The target is thioredoxin from Mycoplasmopsis.

Target sequence: MFQEINTDEFKQNVLPNNKGKFILVFHALWCPPCRQFKNPLTELAEKDGVQVYRINVDENPSLAAEYRVSSIPAWFIYNNGEVAYNGGGYLPYEEIKKVFDSVK

Starting nanobody binder, numbered sequentially rather than by an antibody scheme: QVQLVESGGGLVQAGGSLRLSCAASGRTDSIGSVGWFRQAQGKEREFVATIGWIIDRTYYTNSVKGRFTISRDDATNTVYLQMNSLKPEDTAIYYCAASRSYFPSEDIREEQFDYWGQGTQVTVSS

Co-folded model of the target and the binder:
Amino acid sequence: MFQEINTDEFKQNVLPNNKGKFILVFHALWCPPCRQFKNPLTELAEKDGVQVYRINVDENPSLAAEYRVSSIPAWFIYNNGEVAYNGGGYLPYEEIKKVFDSVK
Amino acid sequence: QVQLVESGGGLVQAGGSLRLSCAASGRTDSIGSVGWFRQAQGKEREFVATIGWIIDRTYYTNSVKGRFTISRDDATNTVYLQMNSLKPEDTAIYYCAASRSYFPSEDIREEQFDYWGQGTQVTVSS
């Protein structure tokens, strides 16, 4: 499932209740590579059943700062309540899937 | 915890070649990127090359492009730096470093790396 969420939703609902594996992505509307990244992320959610959460940095600046987001898209793969792998920039579906599947 | 052990340094004449190795052990499943840095005597440590641990993408500082090649052997968790056409200016201690993050650009800073090897000396004589 692909969901746009805010800081409160992430901290109060997602992070405490999701002990599995998911991907958190920081983006902005002015960011062309972020818009392109939506397609690979949608594929990941639809084809592989991955939980994808997306946070707009203009609307959630404190959360972006907490994660030290300096460029977007920035992405964080969680496993068991902790960041297990992170990176940045656009990746095509095959590459972001390979990374996601490597987290155990 | 990730442990990094460099090897392959030594003395070589200008124009020669060396291959550095960086063997990673410990929690290698947490590595996002591996890179090489170098520090010449009296200079700041500088970025040389980086490679993604999962994502097969490489980046180089301008002064080594076309001469150095970074590569990875997944079976042995080892990263290599093949250094060709060596110059006296390449003389430095070469450090292997690992980060838990994947970096998508040549704008690589040493503060982005969490684990460091002890370094291996490369000396290029004229």

All structures and outcomes here are computed predictions, unconfirmed by experiment.

## Step 1: position 31

Binder Ile31, in CDR1, only grazes target Tyr85. Is leucine in place of Ile31 predicted to make the binder stickier?

Result: Yes, stickier in prediction, and this variant becomes the incumbent. Leucine makes the same faint contact, so the contacts leave the gain unexplained.

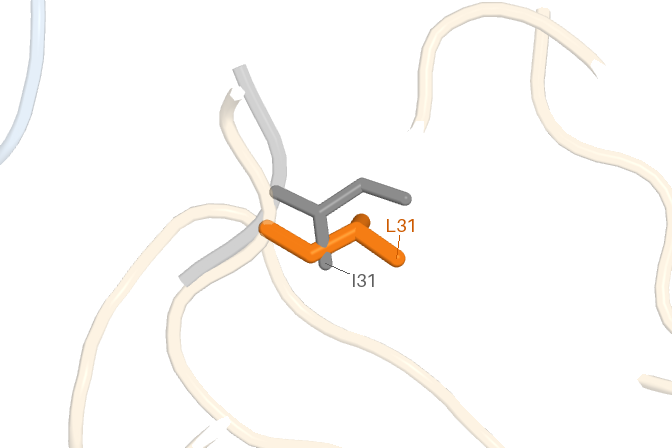
Leucine in place of Ile31, with the old side chain gray and the new one orange; target residues, blue in close-ups, are too distant to appear. In every panel, a dashed line is a polar contact in that particular model; the text counts only contacts that most of the models share.

## Step 2: position 54

Binder Ile54, in CDR2, nestles against target Tyr85, Lys98 and Val99, with a backbone hydrogen bond to Lys98. Is tyrosine in place of Ile54 bad news for predicted binding?

Result: Yes, predicted binding suffers badly, and the incumbent stays. The variant has no reliable placement on the target. The space between the target's strand and helix probably cannot take a large ring.

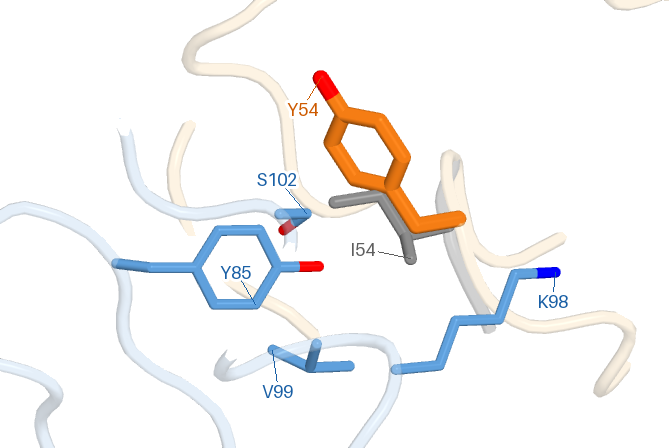
Tyrosine at 54, overlaid on the earlier pose, near target Tyr85, Lys98, Val99 and Ser102.

## Step 3: positions 32, 55 and 102

Binder Gly32 brushes target Tyr85, and binder Ile55 rests on target Trp75, Leu91 and Val99. Binder Tyr102, in CDR3, lies against target Trp75 and Gly87 and pairs its backbone with Asn86 and Gly88. With threonine in place of Gly32, arginine in place of Ile55 and tryptophan in place of Tyr102, is this the better predicted binder?

Result: No, predicted far worse, with no dependable pose. The incumbent holds. Putting a charge against hydrophobic residues could be costly, but all three mutations add bulk and none can be singled out.

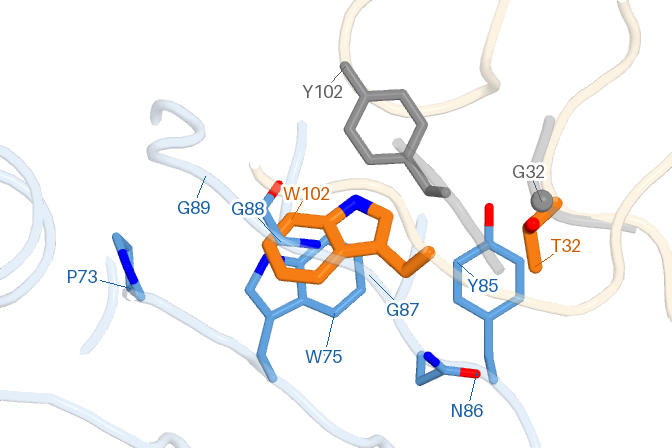
Tryptophan at 102 and threonine at 32, overlaid on the earlier pose, near target Trp75 and Tyr85 through Gly89.

## Step 4: positions 54 and 100

Binder Ile54 sits against target Tyr85, Lys98 and Val99, while binder Arg100 skims target Asn86. Are tyrosine in place of Ile54 and asparagine in place of Arg100 a predicted gain or loss?

Result: Seemingly a large loss, with the pose uncertain and the incumbent unchanged. The tyrosine does this by itself in step 2, so little is learned about the asparagine.

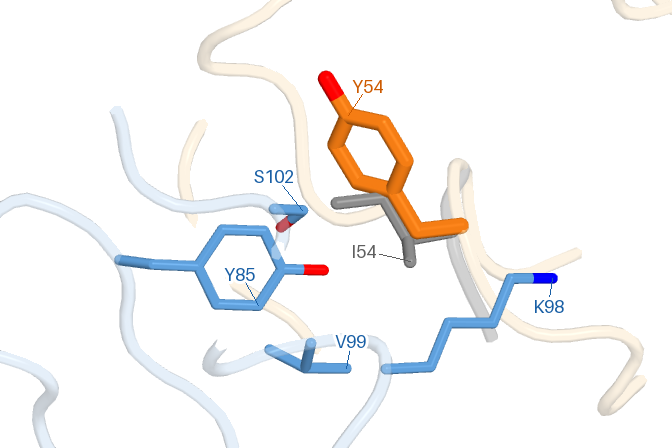
Tyrosine at 54, superimposed on the earlier pose, beside target Tyr85, Lys98, Val99 and Ser102.

## Step 5: positions 30, 55 and 112

Binder Ser30 grazes target Ala84 and Tyr85, Ile55 meets target Trp75, Leu91 and Val99, and Gln112 has no lasting contact. Should aspartate in place of Ser30, valine in place of Ile55 and asparagine in place of Gln112 make the binder stickier?

Result: Yes, stickier as modelled, and all three mutations carry forward. Asp30 settles against target Tyr85, Val55 keeps only target Leu91, and Asn112 stays clear. Binder Leu31 gains a backbone hydrogen bond to target Tyr85, and binder Asp107 hydrogen-bonds to target Ser71. The binder may be seating itself better, though no single mutation earns the credit.

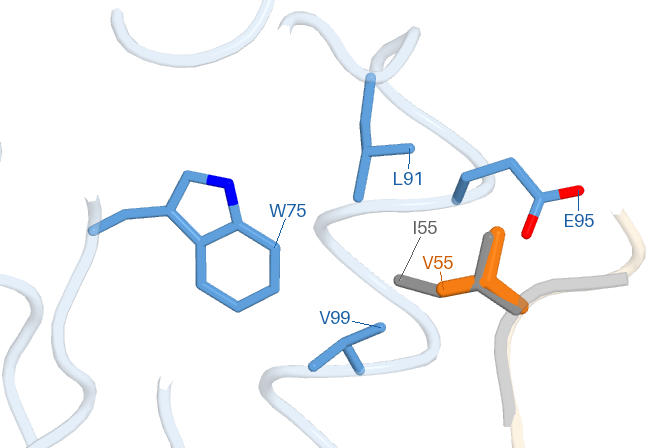
Valine in place of Ile55, with target Trp75, Leu91, Glu95 and Val99.

## Step 6: position 32

Binder Gly32 makes only glancing contact with target Tyr85. Does asparagine in place of Gly32 spell trouble for predicted binding?

Result: Yes, predicted binding drops sharply and no convincing pose emerges, so the incumbent remains. Glycine may matter because it leaves room, or because it allows a backbone bend that other residues resist.

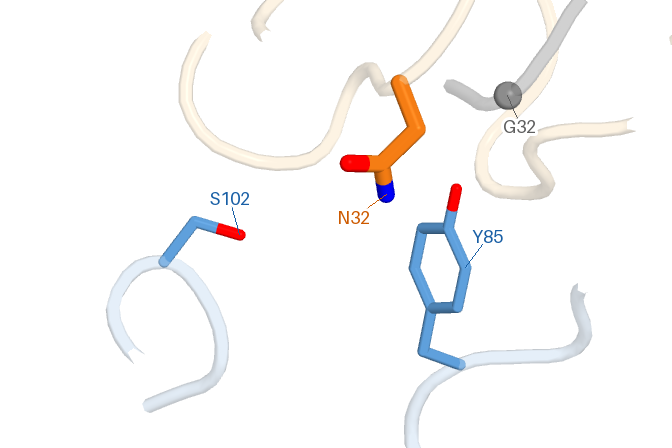
Asparagine in place of Gly32, with target Tyr85 and Ser102.

## Step 7: position 54

Binder Ile54 contacts target Tyr85, Lys98 and Val99. Does lysine in place of Ile54 give the better predicted binder?

Result: No, predicted much worse, and the incumbent stands. Lys54 leans on target Tyr85 and makes a backbone hydrogen bond to it, but loses the helix residues Lys98 and Val99. A long, charged chain likely suits this greasy spot poorly, especially beside the target's own lysine.

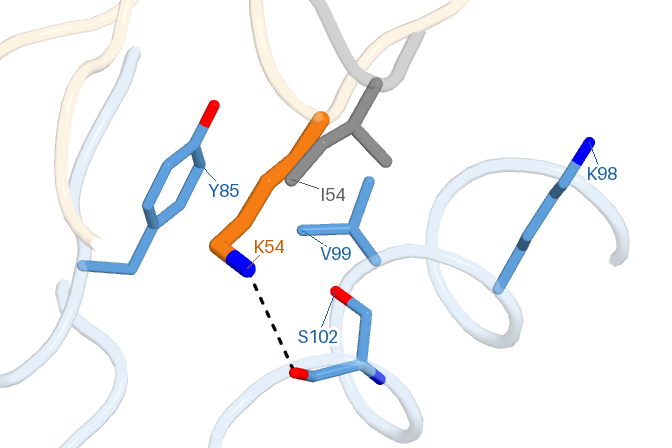
Lysine in place of Ile54, with target Tyr85, Lys98, Val99 and Ser102.

## Step 8: positions 30, 32, 55 and 56

Binder Asp30 lies against target Tyr85, which Gly32 brushes, and binder Val55 touches target Leu91. Binder Asp56 forms a salt bridge with target Lys98 but sits near the like-charged Glu95. Would you expect a gain or a loss from glutamate in place of Asp30, tyrosine in place of Gly32, threonine in place of Val55 and asparagine in place of Asp56?

Result: Seemingly a heavy loss, with no trustworthy pose. The incumbent is kept. Given step 6, losing the glycine may be enough, though giving up the salt bridge could contribute.

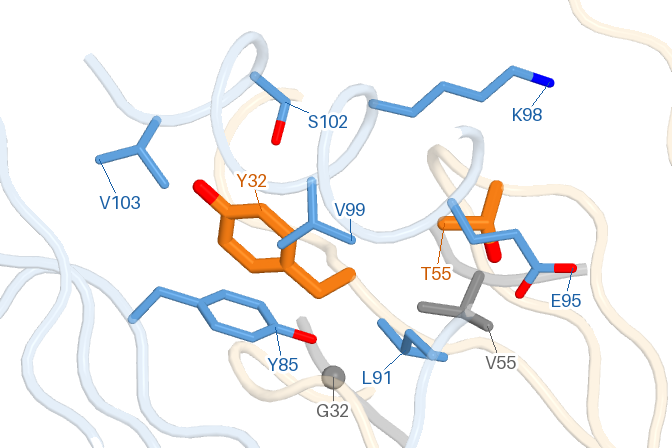
Threonine at 55 and tyrosine at 32, with target Tyr85, Leu91, Glu95, Lys98 and Val99.

## Step 9: position 107

Binder Asp107 hydrogen-bonds to target Ser71. Is glutamine in place of Asp107 modelled as stickier?

Result: No, about equally sticky in prediction, so aspartate stays. Gln107 trades the hydrogen bond for contact with target Ser71 and Gly88, suggesting that the bond is dispensable.

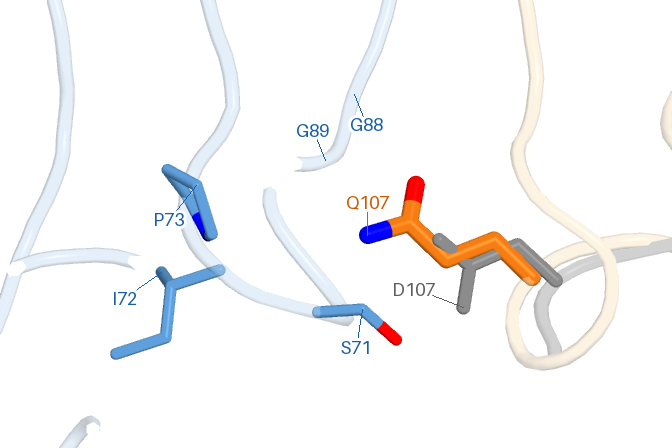
Glutamine in place of Asp107, with target Ser71, Pro73 and Gly88.

## Step 10: positions 32 and 54

Binder Gly32 skims target Tyr85, and binder Ile54 fits against target Tyr85, Lys98 and Val99. Are arginine in place of Gly32 and leucine in place of Ile54 bad news for computed binding?

Result: Yes, computed binding suffers greatly and the pose is unresolved. The incumbent continues. Leucine is a mild change, but the lost glycine prevents a separate verdict on it.

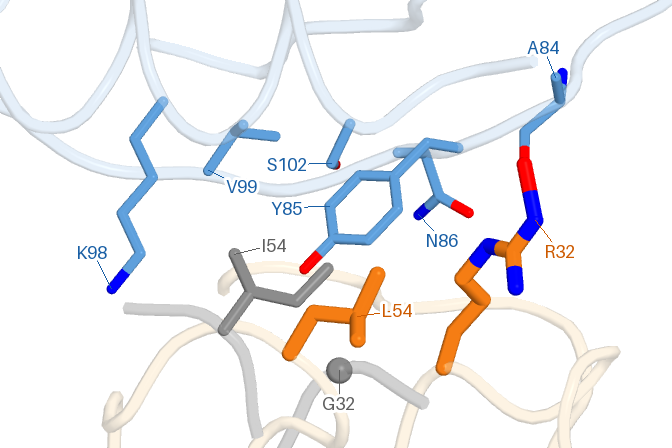
Leucine at 54 and arginine at 32, with target Tyr85, Asn86, Lys98 and Val99.

## Step 11: positions 57 and 105

Binder Arg57 only brushes target Leu91 and Pro92, and binder Ser105 has no persistent contact. Do leucine in place of Arg57 and aspartate in place of Ser105 give the better predicted binder?

Result: Yes, predicted better, making this the incumbent. Leu57 grazes target Leu91 and Asp105 stays off the target, while binder Asp56 gains a backbone hydrogen bond to target Glu95. CDR2 may sit more snugly against the helix, but the two mutations cannot be separated.

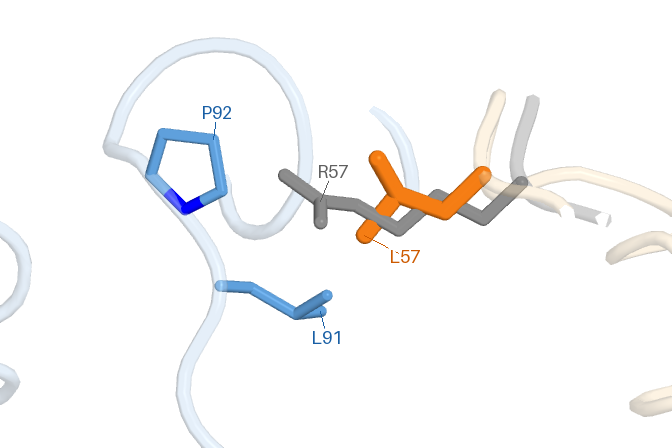
Leucine in place of Arg57, with target Leu91 and Pro92.

## Step 12: position 32

Binder Gly32 still lies just within reach of target Tyr85. Is leucine in place of Gly32 a predicted gain or loss?

Result: Seemingly a severe loss, without a credible pose, so glycine stays. Hydrophobic leucine fares as poorly as polar asparagine, which points to space or backbone shape more than polarity.

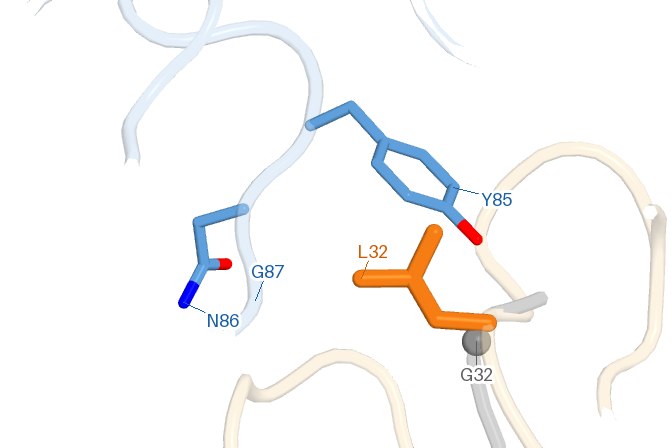
Leucine at 32, overlaid on the earlier pose, near target Tyr85, Asn86 and Gly87.

## Step 13: positions 56 and 101

Binder Asp56 makes a backbone hydrogen bond to target Glu95 despite their matching charges, and binder Ser101 hydrogen-bonds to target Asn86. Should asparagine in place of Asp56 and aspartate in place of Ser101 make the binder stickier?

Result: No, far less sticky in prediction, with no settled pose. The incumbent holds. Any relief of repulsion is apparently outweighed, perhaps because aspartate disturbs the serine's bond, though either mutation could be responsible.

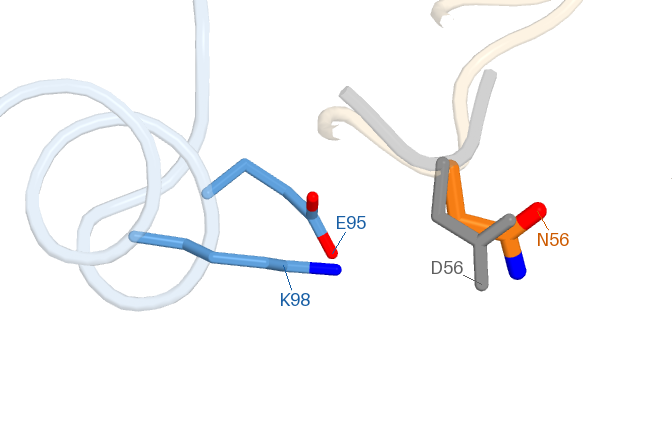
Asparagine in place of Asp56, with target Glu95 and Lys98.

## Step 14: positions 31, 54 and 102

Binder Leu31 has a backbone hydrogen bond to target Tyr85, and Ile54 meets target Tyr85, Lys98 and Val99. Binder Tyr102 covers target Trp75 and Leu91 while pairing with the target strand. Are methionine in place of Leu31, arginine in place of Ile54 and methionine in place of Tyr102 bad news for predicted binding?

Result: Yes, predicted binding falls steeply and the placement is unreliable. The incumbent stays. Arginine is the likeliest cause, echoing lysine in step 7, but the methionines are not tested alone.

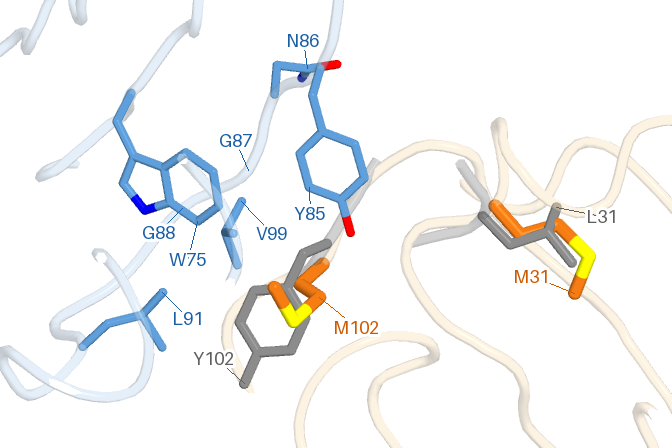
Methionines at 102 and 31, overlaid on the earlier pose, near target Trp75, Tyr85, Asn86 and Leu91.

## Step 15: positions 30, 57, 100 and 104

Binder Asp30 grazes target Tyr85, Leu57 grazes target Leu91, and Arg100 skims target Tyr85 and Asn86. Binder Pro104 rests on target Gly88 and Gly89. With arginine in place of Asp30, isoleucine in place of Leu57, tyrosine in place of Arg100 and glycine in place of Pro104, is this the better predicted binder?

Result: Yes, predicted better, and all four mutations join the incumbent. Arg30 lies along target Ala84 and hydrogen-bonds to its backbone, Ile57 meets target Glu95, and Tyr100 just brushes target Asn86. Gly104 forms a backbone-to-backbone hydrogen bond with target Gly88. Unlike proline, glycine has an amide hydrogen to donate, which may extend the strand pairing, although each mutation's share is unknown.

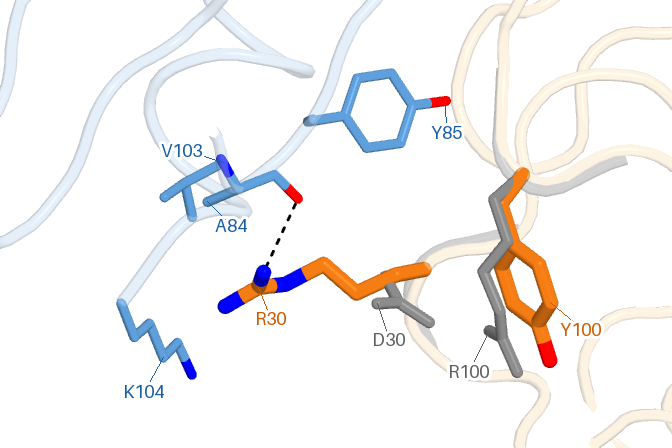
Arginine at 30 and tyrosine at 100, with target Ala84, Tyr85, Val103 and Lys104.

## Step 16: positions 30 and 54

Binder Arg30 holds target Ala84, and binder Ile54 lodges against target Tyr85, Lys98 and Val99. Are phenylalanine in place of Arg30 and valine in place of Ile54 a predicted gain or loss?

Result: Seemingly a major loss, with the pose in doubt and the incumbent retained. Phenylalanine cannot make arginine's hydrogen bond, and valine may underfill the isoleucine's space. Either could matter.

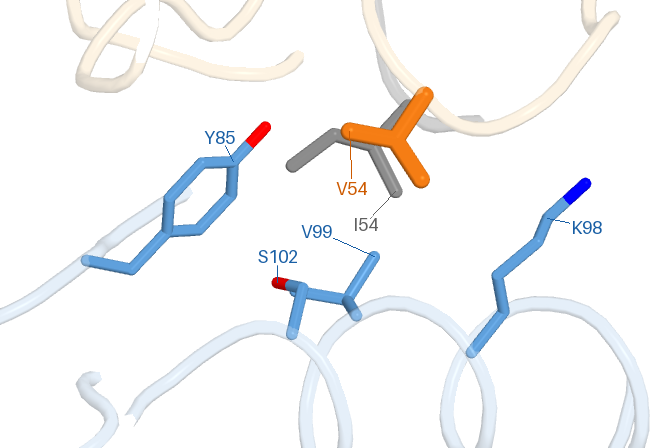
Valine at 54, overlaid on the earlier pose, near target Tyr85, Lys98, Val99 and Ser102.

## Step 17: positions 30 and 102

Binder Arg30 bonds to the backbone of target Ala84. Binder Tyr102 covers target Trp75 and Leu91 and pairs with Asn86 and Gly88. Are leucine in place of Arg30 and leucine in place of Tyr102 expected to make the binder stickier?

Result: No, about equally sticky as modelled, so the incumbent remains. Leu102 keeps the tyrosine's contacts and adds target Tyr85, while Leu30 meets target Tyr85 and Ser102. Binder Ile57 gains target Leu91, but binder Leu31 loses its backbone bond and binder Arg72 nears the like-charged target Lys98. Position 102 apparently can manage without an aromatic ring.

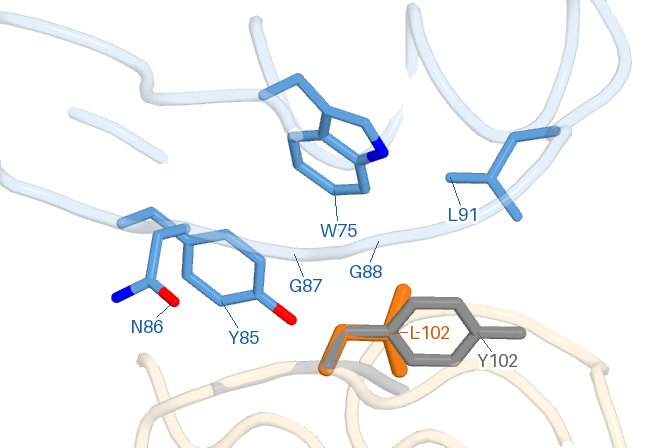
Leucine in place of Tyr102, with target Trp75, Tyr85 through Gly88, and Leu91.

## Step 18: positions 30, 102 and 104

Binder Arg30 engages target Ala84, Tyr102 covers target Trp75 and Leu91, and Gly104 pairs with target Gly88. Do valine in place of Arg30, serine in place of Tyr102 and histidine in place of Gly104 hurt predicted binding?

Result: Yes, predicted binding suffers heavily, with no firm pose. The incumbent stands. Serine may leave the hydrophobic patch uncovered and histidine may crowd the strand, but neither effect is isolated.

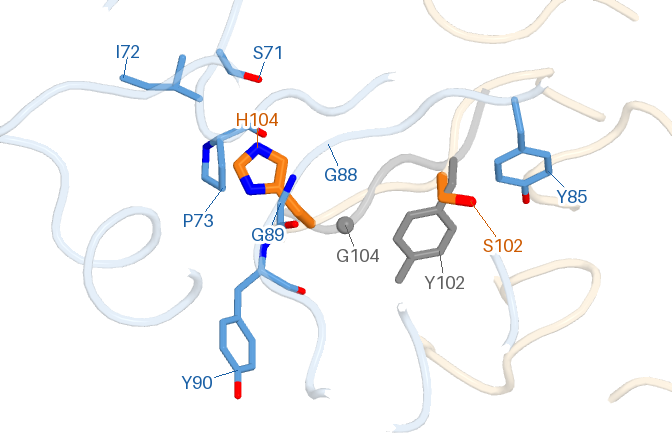
Serine at 102 and histidine at 104, overlaid on the earlier pose, near target Pro73, Tyr85, Gly88 and Gly89.

## Step 19: positions 30 and 31

Binder Arg30 bonds to target Ala84, and binder Leu31 makes a backbone bond to target Tyr85. Do serine in place of Arg30 and arginine in place of Leu31 give the better predicted binder?

Result: No, predicted far worse, lacking a believable pose, and the incumbent stays. Earlier designs accommodate serine at 30, so suspicion falls on the long, charged arginine at 31.

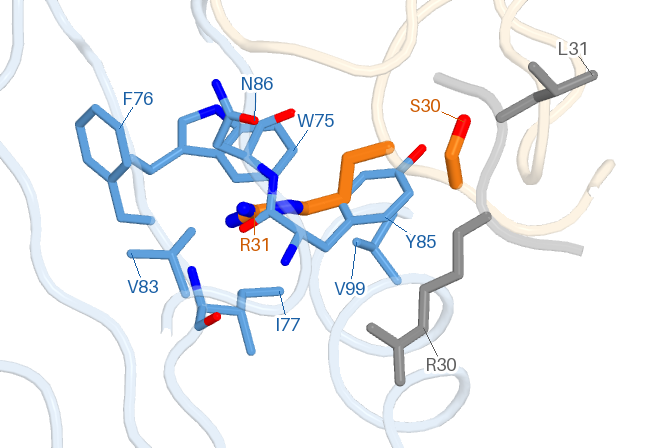
Arginine at 31 and serine at 30, overlaid on the earlier pose, near target Trp75, Ile77, Val83 and Tyr85.

## The overall best design

The incumbent from step 15, carrying the changes accumulated through steps 1, 5, 11 and 15, has a confidently modelled interface and is predicted to bind far better than the start.

Final sequence: QVQLVESGGGLVQAGGSLRLSCAASGRTDRLGSVGWFRQAQGKEREFVATIGWIVDITYYTNSVKGRFTISRDDATNTVYLQMNSLKPEDTAIYYCAASYSYFGDEDIREENFDYWGQGTQVTVSS

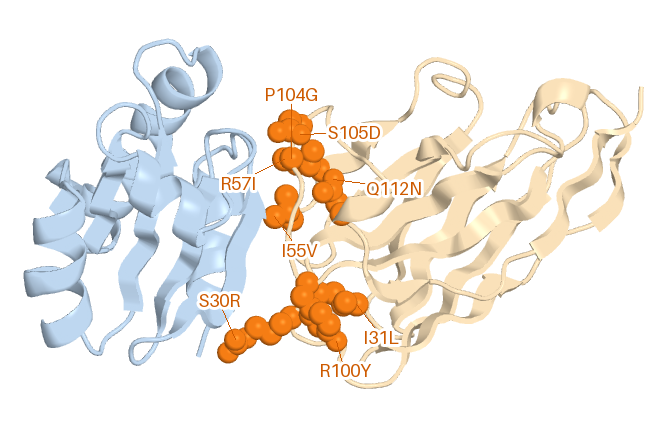
The final complex, with the target pale blue, the binder pale orange and side chains that differ from the start as orange spheres.

## What this target wants

The predictions favor a binder that hydrogen-bonds along the target strand from Ala84 to Gly88. Binder Arg30 reaches Ala84 and the Leu31 backbone holds Tyr85, while binder Ser101, Tyr102 and Gly104 engage Asn86 and Gly88. Position 30 accepts varied side chains, whereas 31 does best with leucine among those tried. Position 102 appears to need a sizeable hydrophobic residue, tyrosine or leucine, over target Trp75 and Leu91.

Along the target helix, the predictions favor binder Ile54 against target Tyr85, Lys98 and Val99, with compact hydrophobic residues at 55 and 57 near target Leu91 and Glu95. Binder Asp56 adds a backbone bond to Glu95.

They argue most clearly against giving binder Gly32 a side chain, faint though its contact is, and against a large ring or positive charge at 54. Arginine at 31 or 55, asparagine at 56, aspartate at 101, serine at 102 and histidine at 104 also look unfavorable, but that evidence comes only from combined mutations.